Scientist: Our target is a short chain dehydrogenase from Gammaproteobacteria, possibly just one domain of it. The site is its first strand and the helices on either side.

The target sequence is MSVLITGSTDGIGLATAKQLVGQGVDVALHGRNPDKLDAALADVKGVSKGSTVTAFAADLSDLEQVASLAETVLYWTAAAPRGF

The starting minibinder, 89 residues long, is QSLTDLLARIVAYFAKNGGLPIDVNPFAVDKDNKKTDDDLVKAILKAIKEAKKKSKNPDAPDLFIVVVDGDDEDAKDDALAQAKKLLQQ

A model of the two together, with the target as the first chain:
Amino acid sequence: MSVLITGSTDGIGLATAKQLVGQGVDVALHGRNPDKLDAALADVKGVSKGSTVTAFAADLSDLEQVASLAETVLYWTAAAPRGF
Amino acid sequence: QSLTDLLARIVAYFAKNGGLPIDVNPFAVDKDNKKTDDDLVKAILKAIKEAKKKSKNPDAPDLFIVVVDGDDEDAKDDALAQAKKLLQQ
């Protein structure tokens, strides 16, 4: 089970991501600022109980970045949690 | 101007073209900000459970796309217009 949460580098999005990983949901974080995203990723990984946590930086006002985000998150979802 | 719906549709379009059996589910967050993170988590988990009931392939991963009210709303009209063109193929 995979959830992409846009705008999840702070605020209610980050809090939501942390609760979801605490309940075993695989979560992908998203934000425009890669430094804030890296910090949020570390924070959410700290509360994970073995679920996958990853992060994708994208500026959603840019269609090419929206398309890249869509492809990347799709590939991530197809791969996780595959086991084999 | 629901970015959640457009992003989910683009992801679903790519999954279909790539032959990937992934169920893509948009979830839009109310901008009024009357919800707490506890309320959002409950709503997301309920929606996940309901999507699992509808799954056409129970072994395939489900993807949920949640858009939390962010900082990009005003710059999105051009991206939305271009995304709509892509989806009209």
């Amino acid at each position: 089970m995979s959830v992409l949460i846009t705008g999840s580098t702070d605020g209610i999005g980050l809090a939501t991501a942390k609760q979801l990983v605490g309940q075993g949901v695989d979560v992908a974080l998203h934000g425009r600022n890669p430094d804030k995203l890296d910090a949020a990723l570390a924070d959410v990984k700290g509360v994970s109980k073995g679920s996958t946590v990853t992060a994708f930086a994208a500026d959603l006002s840019d269609l090419e970045q929206v398309a890249s985000l869509a492809e990347t998150v799709l590939y991530w979802t197809a791969a996780a949690p595959r086991g084999f | 101007q629901s970015l959640t719906d457009l992003l989910a549709r683009i992801v679903a379009y790519f999954a279909k073209n790539g032959g990937l059996p992934i169920d893509v589910n948009p979830f839009a967050v109310d901008k009024d900000n009357k919800k707490t993170d506890d309320d959002l988590v409950k709503a997301i988990l309920k929606a996940i459970k309901e999507a699992k009931k509808k799954s056409k392939n129970p072994d395939a991963p489900d993807l949920f796309i949640v858009v939390v009210d962010g900082d990009d709303e005003d710059a999105k009209d051009d991206a939305l217009a271009q995304a709509k063109k892509l989806l009209q193929q």

How do they meet?

Colleague: The binder's second strand pairs with target S2, L4 and T6 through backbone hydrogen bonds. Its first helix covers target A70 and L74, its second meets Q19 and L20, and its third reaches L63. Nothing here has been made or measured; all structures and outcomes are predictions.

Scientist: What does D37M+I44W+A75N do to the binder?

Colleague: The modelled interaction gets much weaker, with no reliable placement. In the second helix, D37 hydrogen-bonds to target Q19 and I44 rests against target L20. Methionine probably forfeits that bond and tryptophan may be too bulky, but neither swap is isolated.

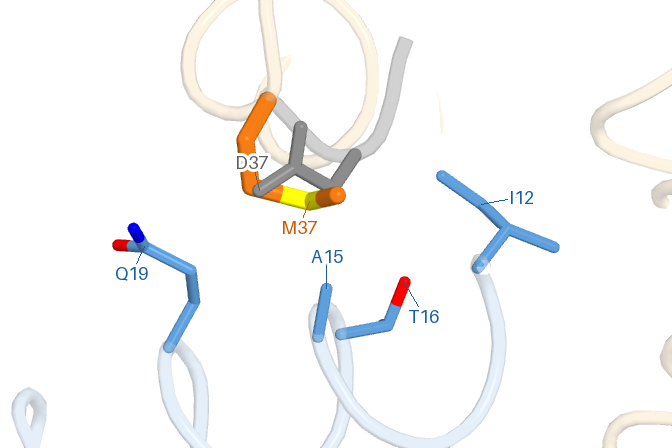
D37M near target A15 and Q19, with the old side chain gray, the new one orange and target residues blue. These views use one predicted model apiece and draw its polar contacts as dashes; the text counts only contacts that most of the models share.

Scientist: And I22V+K35F+I48L?

Colleague: The prediction hardly moves, so the start remains the current lead. In the first strand, the shorter V22 loses target T77 but keeps L74 and A78, while binder L48 adds target V25. These modest hydrophobic changes may offset each other.

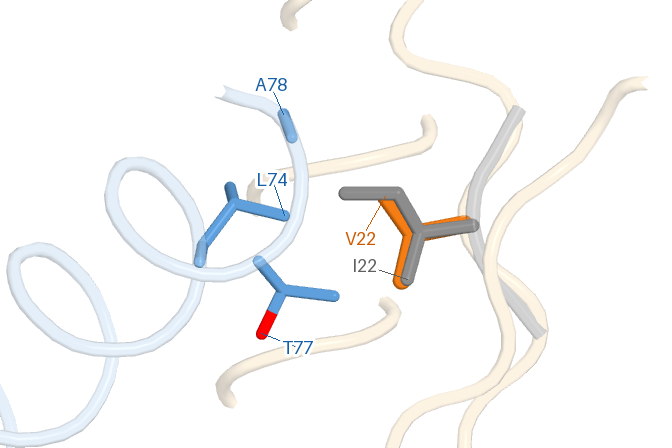
I22V beside target L74, T77 and A78.

Scientist: How about V11I+P61K?

Colleague: That design comes out ahead in the prediction and becomes the current lead. I11, in the first helix, keeps target A70 and L74. K61, in the second strand, keeps target T77 and adds hydrogen bonds to the backbone of A78 and A80, which proline cannot donate. Either the added hydrophobic bulk or the lysine could be responsible.

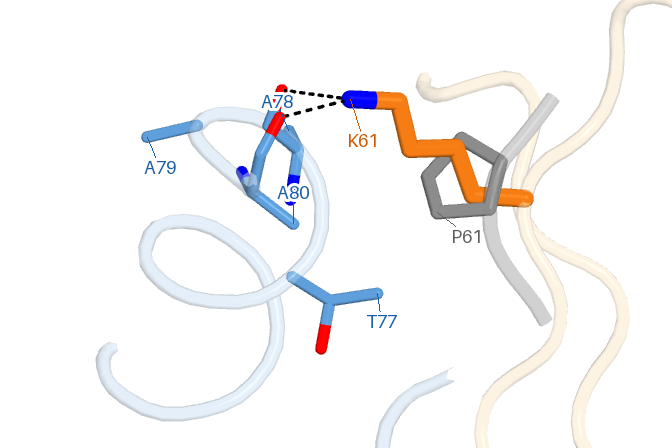
P61K with target T77, A78 and A80.

Scientist: What happens with I65V+V67H?

Colleague: It is far less likely to bind, by the model. Along the second strand, H67 gains a hydrogen bond to target T6, but V65 nearly loses target L4. The binder shifts, pulling its I11 and I22 off target L74. That shift may explain the loss, though neither swap can be blamed alone.

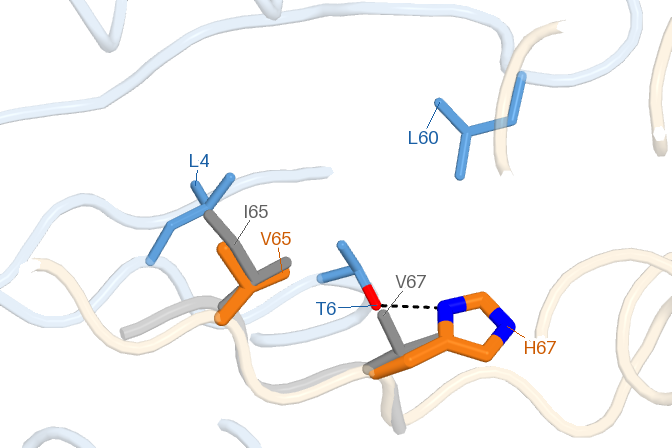
V67H and I65V near target L4, T6 and L60.

Scientist: And F64H+D72Y?

Colleague: This one falls behind in the prediction. H64 preserves the strand pairing and contact with target V3, but loses target M1; elsewhere, binder D37 lets go of target A15 and Q19. Loop position 72 makes no lasting contact either way, so I suspect the smaller, more polar histidine suits this hydrophobic spot less well.

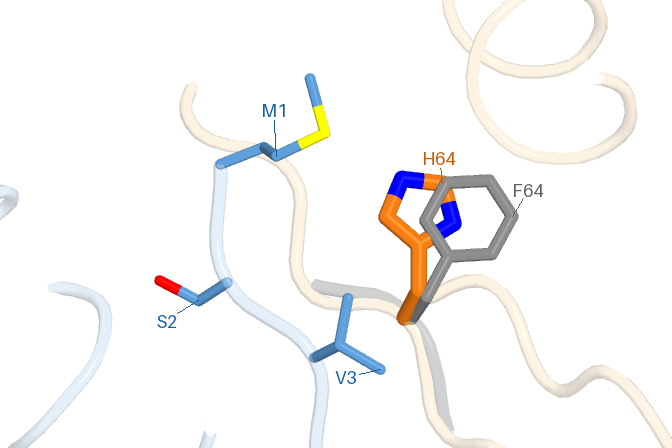
F64H against target M1, S2 and V3.

Scientist: What about K49R+K52Y+K76E?

Colleague: Predicted binding is much weaker, and no dependable arrangement emerges. In the current lead, second-helix K52 lies against target M1, while K49 and K76 make little or no contact. Those contacts don't explain so large a drop.

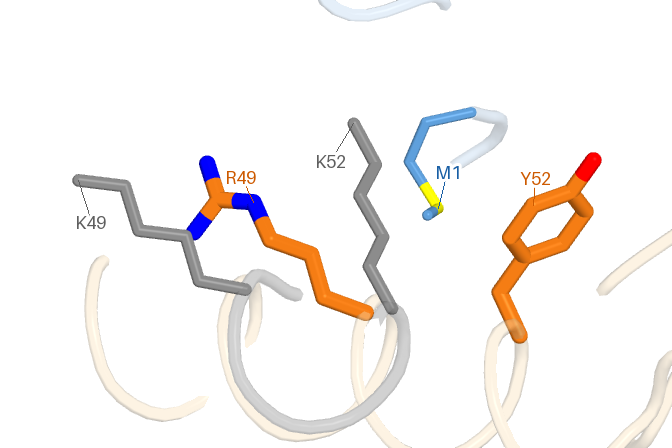
K52Y and K49R near target M1, with the variant overlaid on the earlier pose.

Scientist: How does I65V+Q82V fare?

Colleague: It comes out level in the prediction and isn't kept. V65 again loosens from target L4, while V82 in the third helix settles against target L63, perhaps compensating.

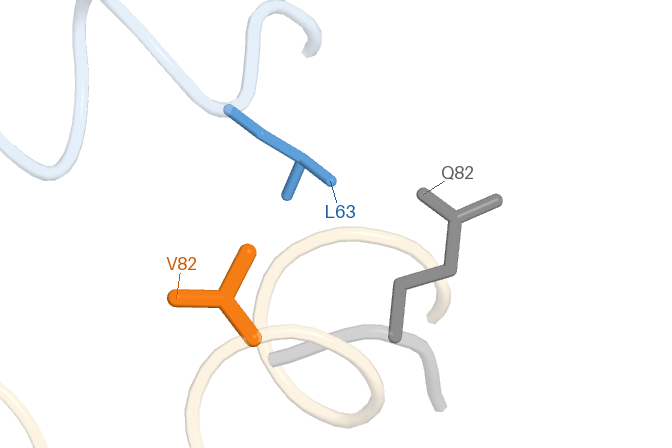
Q82V beside target L63, with the old binder overlaid on the new pose.

Scientist: And F14L+G18K+A83V?

Colleague: The modelled interaction gets stronger, making this the current lead. In the first helix, L14 touches target A70, E71 and L74, where phenylalanine reaches only L74. K18 supplies a side chain that glycine lacks, lying along target L74 and Y75 and hydrogen-bonding to Y75. Third-helix V83 covers target L63 and A67. Fuller coverage of this target helix probably helps, though the swaps can't be separated.

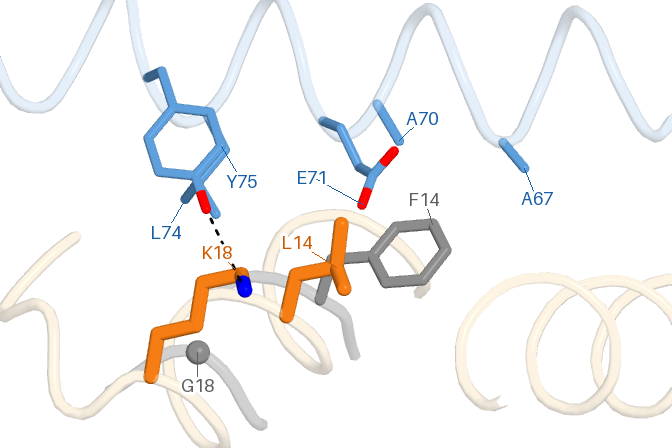
F14L and G18K facing target A70, E71, L74 and Y75.

Scientist: What does I10D+I22N+L86Y do?

Colleague: It lands far behind in the prediction, without a trustworthy pose. In the current lead, I10 covers target A70, I22 covers target L74, T77 and A78, and L86 meets target L63 and E64. Burying aspartate or asparagine on largely nonpolar surface is probably costly, and tyrosine may add crowding.

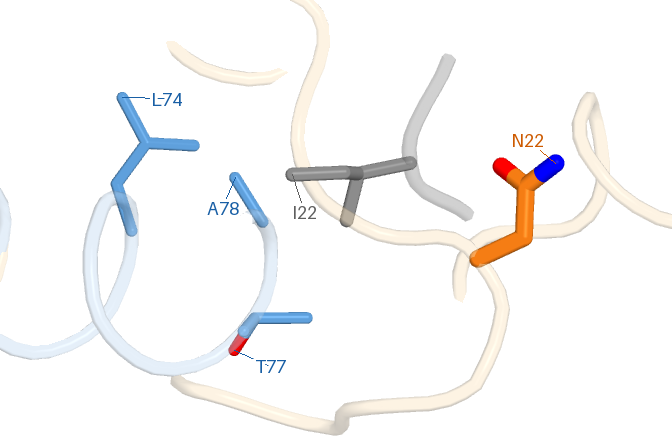
I22N near target L74, T77 and A78, with the variant overlaid on the earlier pose.

Scientist: And D38R+K52Q?

Colleague: Predicted binding is about the same, so the current lead stays. In the second helix, R38 gives up aspartate's hydrogen bond to target Q19, while Q52 makes closer contact with target M1. That bond seems dispensable here.

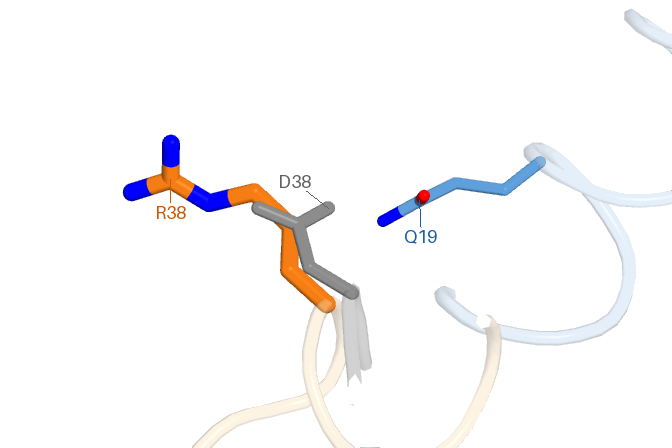
D38R beside target Q19.

Scientist: How about K35L+D59E+K61V?

Colleague: By the model, it is about equally likely to bind, and isn't kept. Loop positions 35 and 59 make little contact either way. V61 holds target T77 but loses A78, R82 and lysine's hydrogen bonds to the target backbone. Those bonds may matter little, or binder L3's added contact with target L60 may compensate.

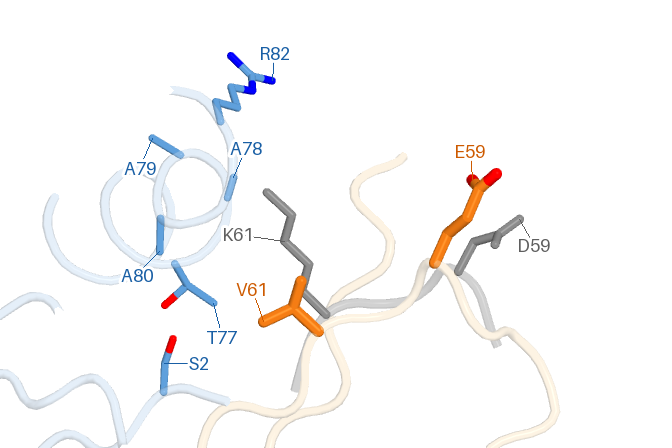
K61V and D59E near target T77, A78, A80 and R82.

Scientist: What happens with L7I+D38E+D62N?

Colleague: The modelled interaction holds steady, leaving the current lead in place. First-helix I7 loses leucine's contacts with target L69 and A70, and E38 only grazes target Q19, though contacts form elsewhere. N62 still pairs with target S2, as expected for a bond between backbones.

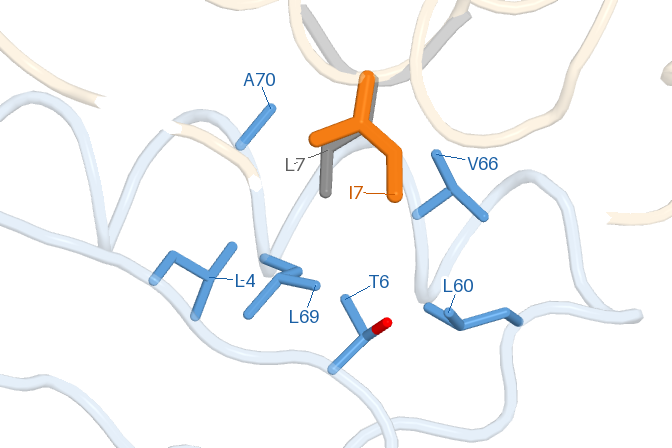
L7I among target L60, V66, L69 and A70.

Scientist: And D62L+V67H?

Colleague: This design is more likely to bind, by the model, and becomes the current lead. L62 keeps the pairing with target S2 and offers target M1 a nonpolar neighbor in place of a charge. H67 hydrogen-bonds to target T6, this time with binder I65 retained against target L4. Both swaps could contribute, and histidine's effect may depend on its surroundings.

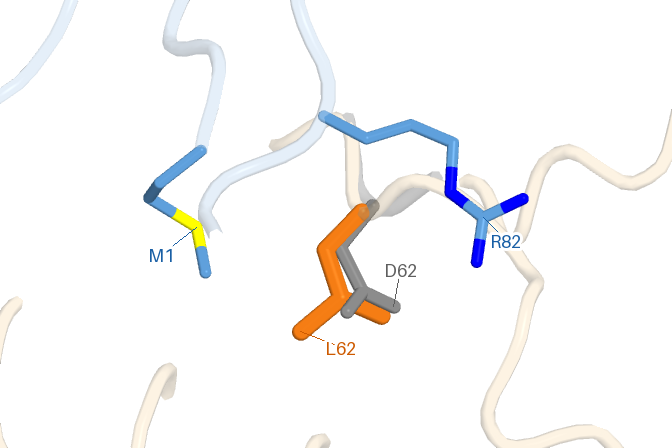
D62L near target M1 and R82.

Scientist: What about I44V+L63I+D69V?

Colleague: The modelled interaction weakens sharply. V44 still touches target L20, but binder V41 no longer does. Second-strand I63 trades target S2 and V73 for T77. Loop residue V69 removes a negative charge near target D10, yet loses target I12. The disturbed packing seems to outweigh any relief from repulsion.

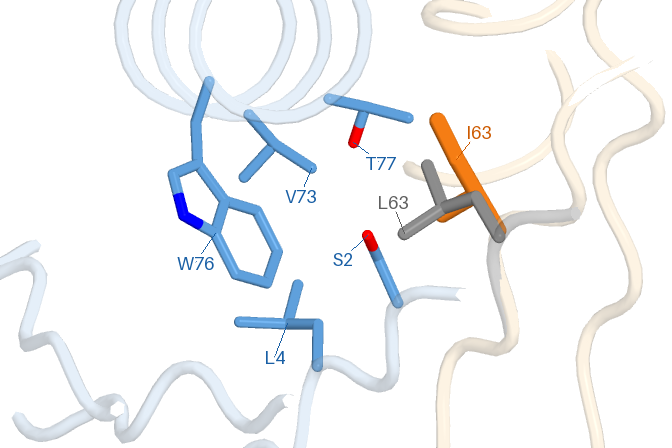
L63I among target S2, V73 and T77.

Scientist: How does K52Y+A79I fare?

Colleague: It comes out behind in the prediction. Y52 gains target M1 and R82, but binder L62 loses M1, perhaps displaced by the ring. In the third helix, I79 meets target S61 instead of L63. The new contacts apparently don't repay the lost ones.

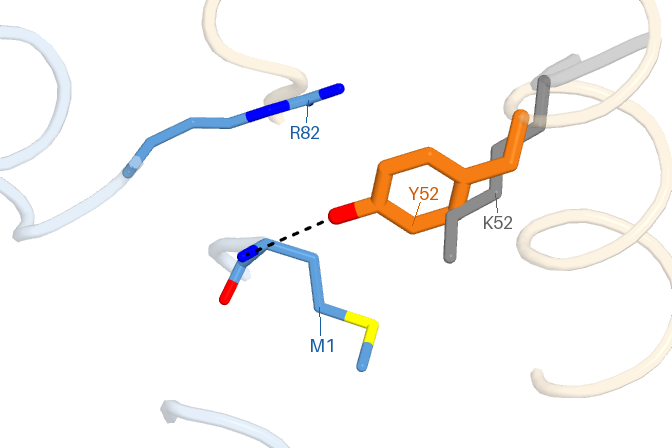
K52Y beside target M1 and R82.

Scientist: And L3I+L7Y?

Colleague: By the model, binding becomes much less likely. I3 makes no lasting contact, and Y7 trades target L69 and A70 for L60 and V66. Further along the first helix, I10, I11 and K18 lose target A70, V73 and L74 respectively. The large ring may push that helix out of position.

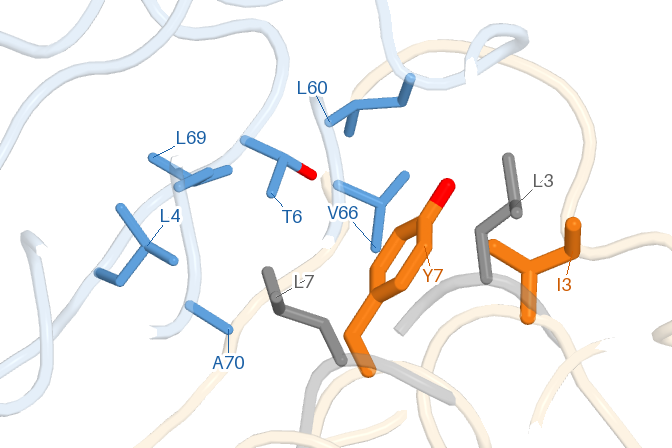
L7Y and L3I near target L60, V66, L69 and A70.

Scientist: Which design is best overall?

Colleague: The one carrying V11I+F14L+G18K+P61K+D62L+V67H+A83V, which finishes far ahead of the start in the prediction.

Its sequence is QSLTDLLARIIAYLAKNKGLPIDVNPFAVDKDNKKTDDDLVKAILKAIKEAKKKSKNPDAKLLFIVHVDGDDEDAKDDALAQVKKLLQQ

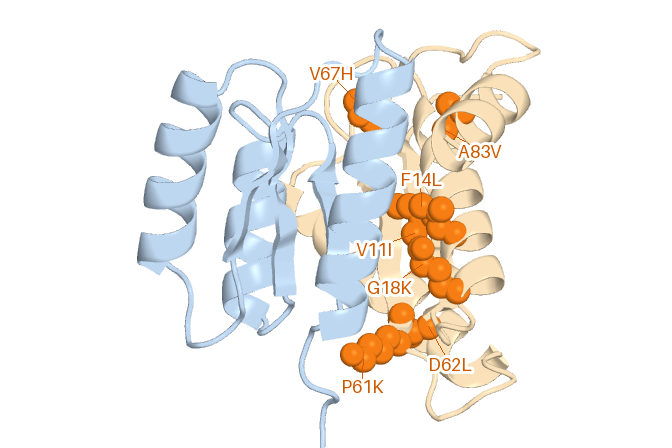
The whole final complex, with the target pale blue, the binder pale orange and side chains changed from the start as orange spheres.

Scientist: So what does this target want from a binder?

Colleague: The predictions favor a strand paired with target S2, L4 and T6, carrying hydrophobic side chains at binder positions 62 to 66, with H67 able to hydrogen-bond to target T6. They also favor aliphatic residues at binder positions 7, 10, 11, 14, 22 and 83 along the target helix from L63 to A78, with K18 reaching target Y75. On the other side, binder V41, I44 and L45 cover target L20. The hydrogen bonds from binder D38 and K61 look optional.

Since the swaps come in groups, the warnings are inferences: avoid polar residues at binder positions 10, 22 and 64, large rings at 7, 44 and 52, and combinations that disturb the strand's hydrophobic packing.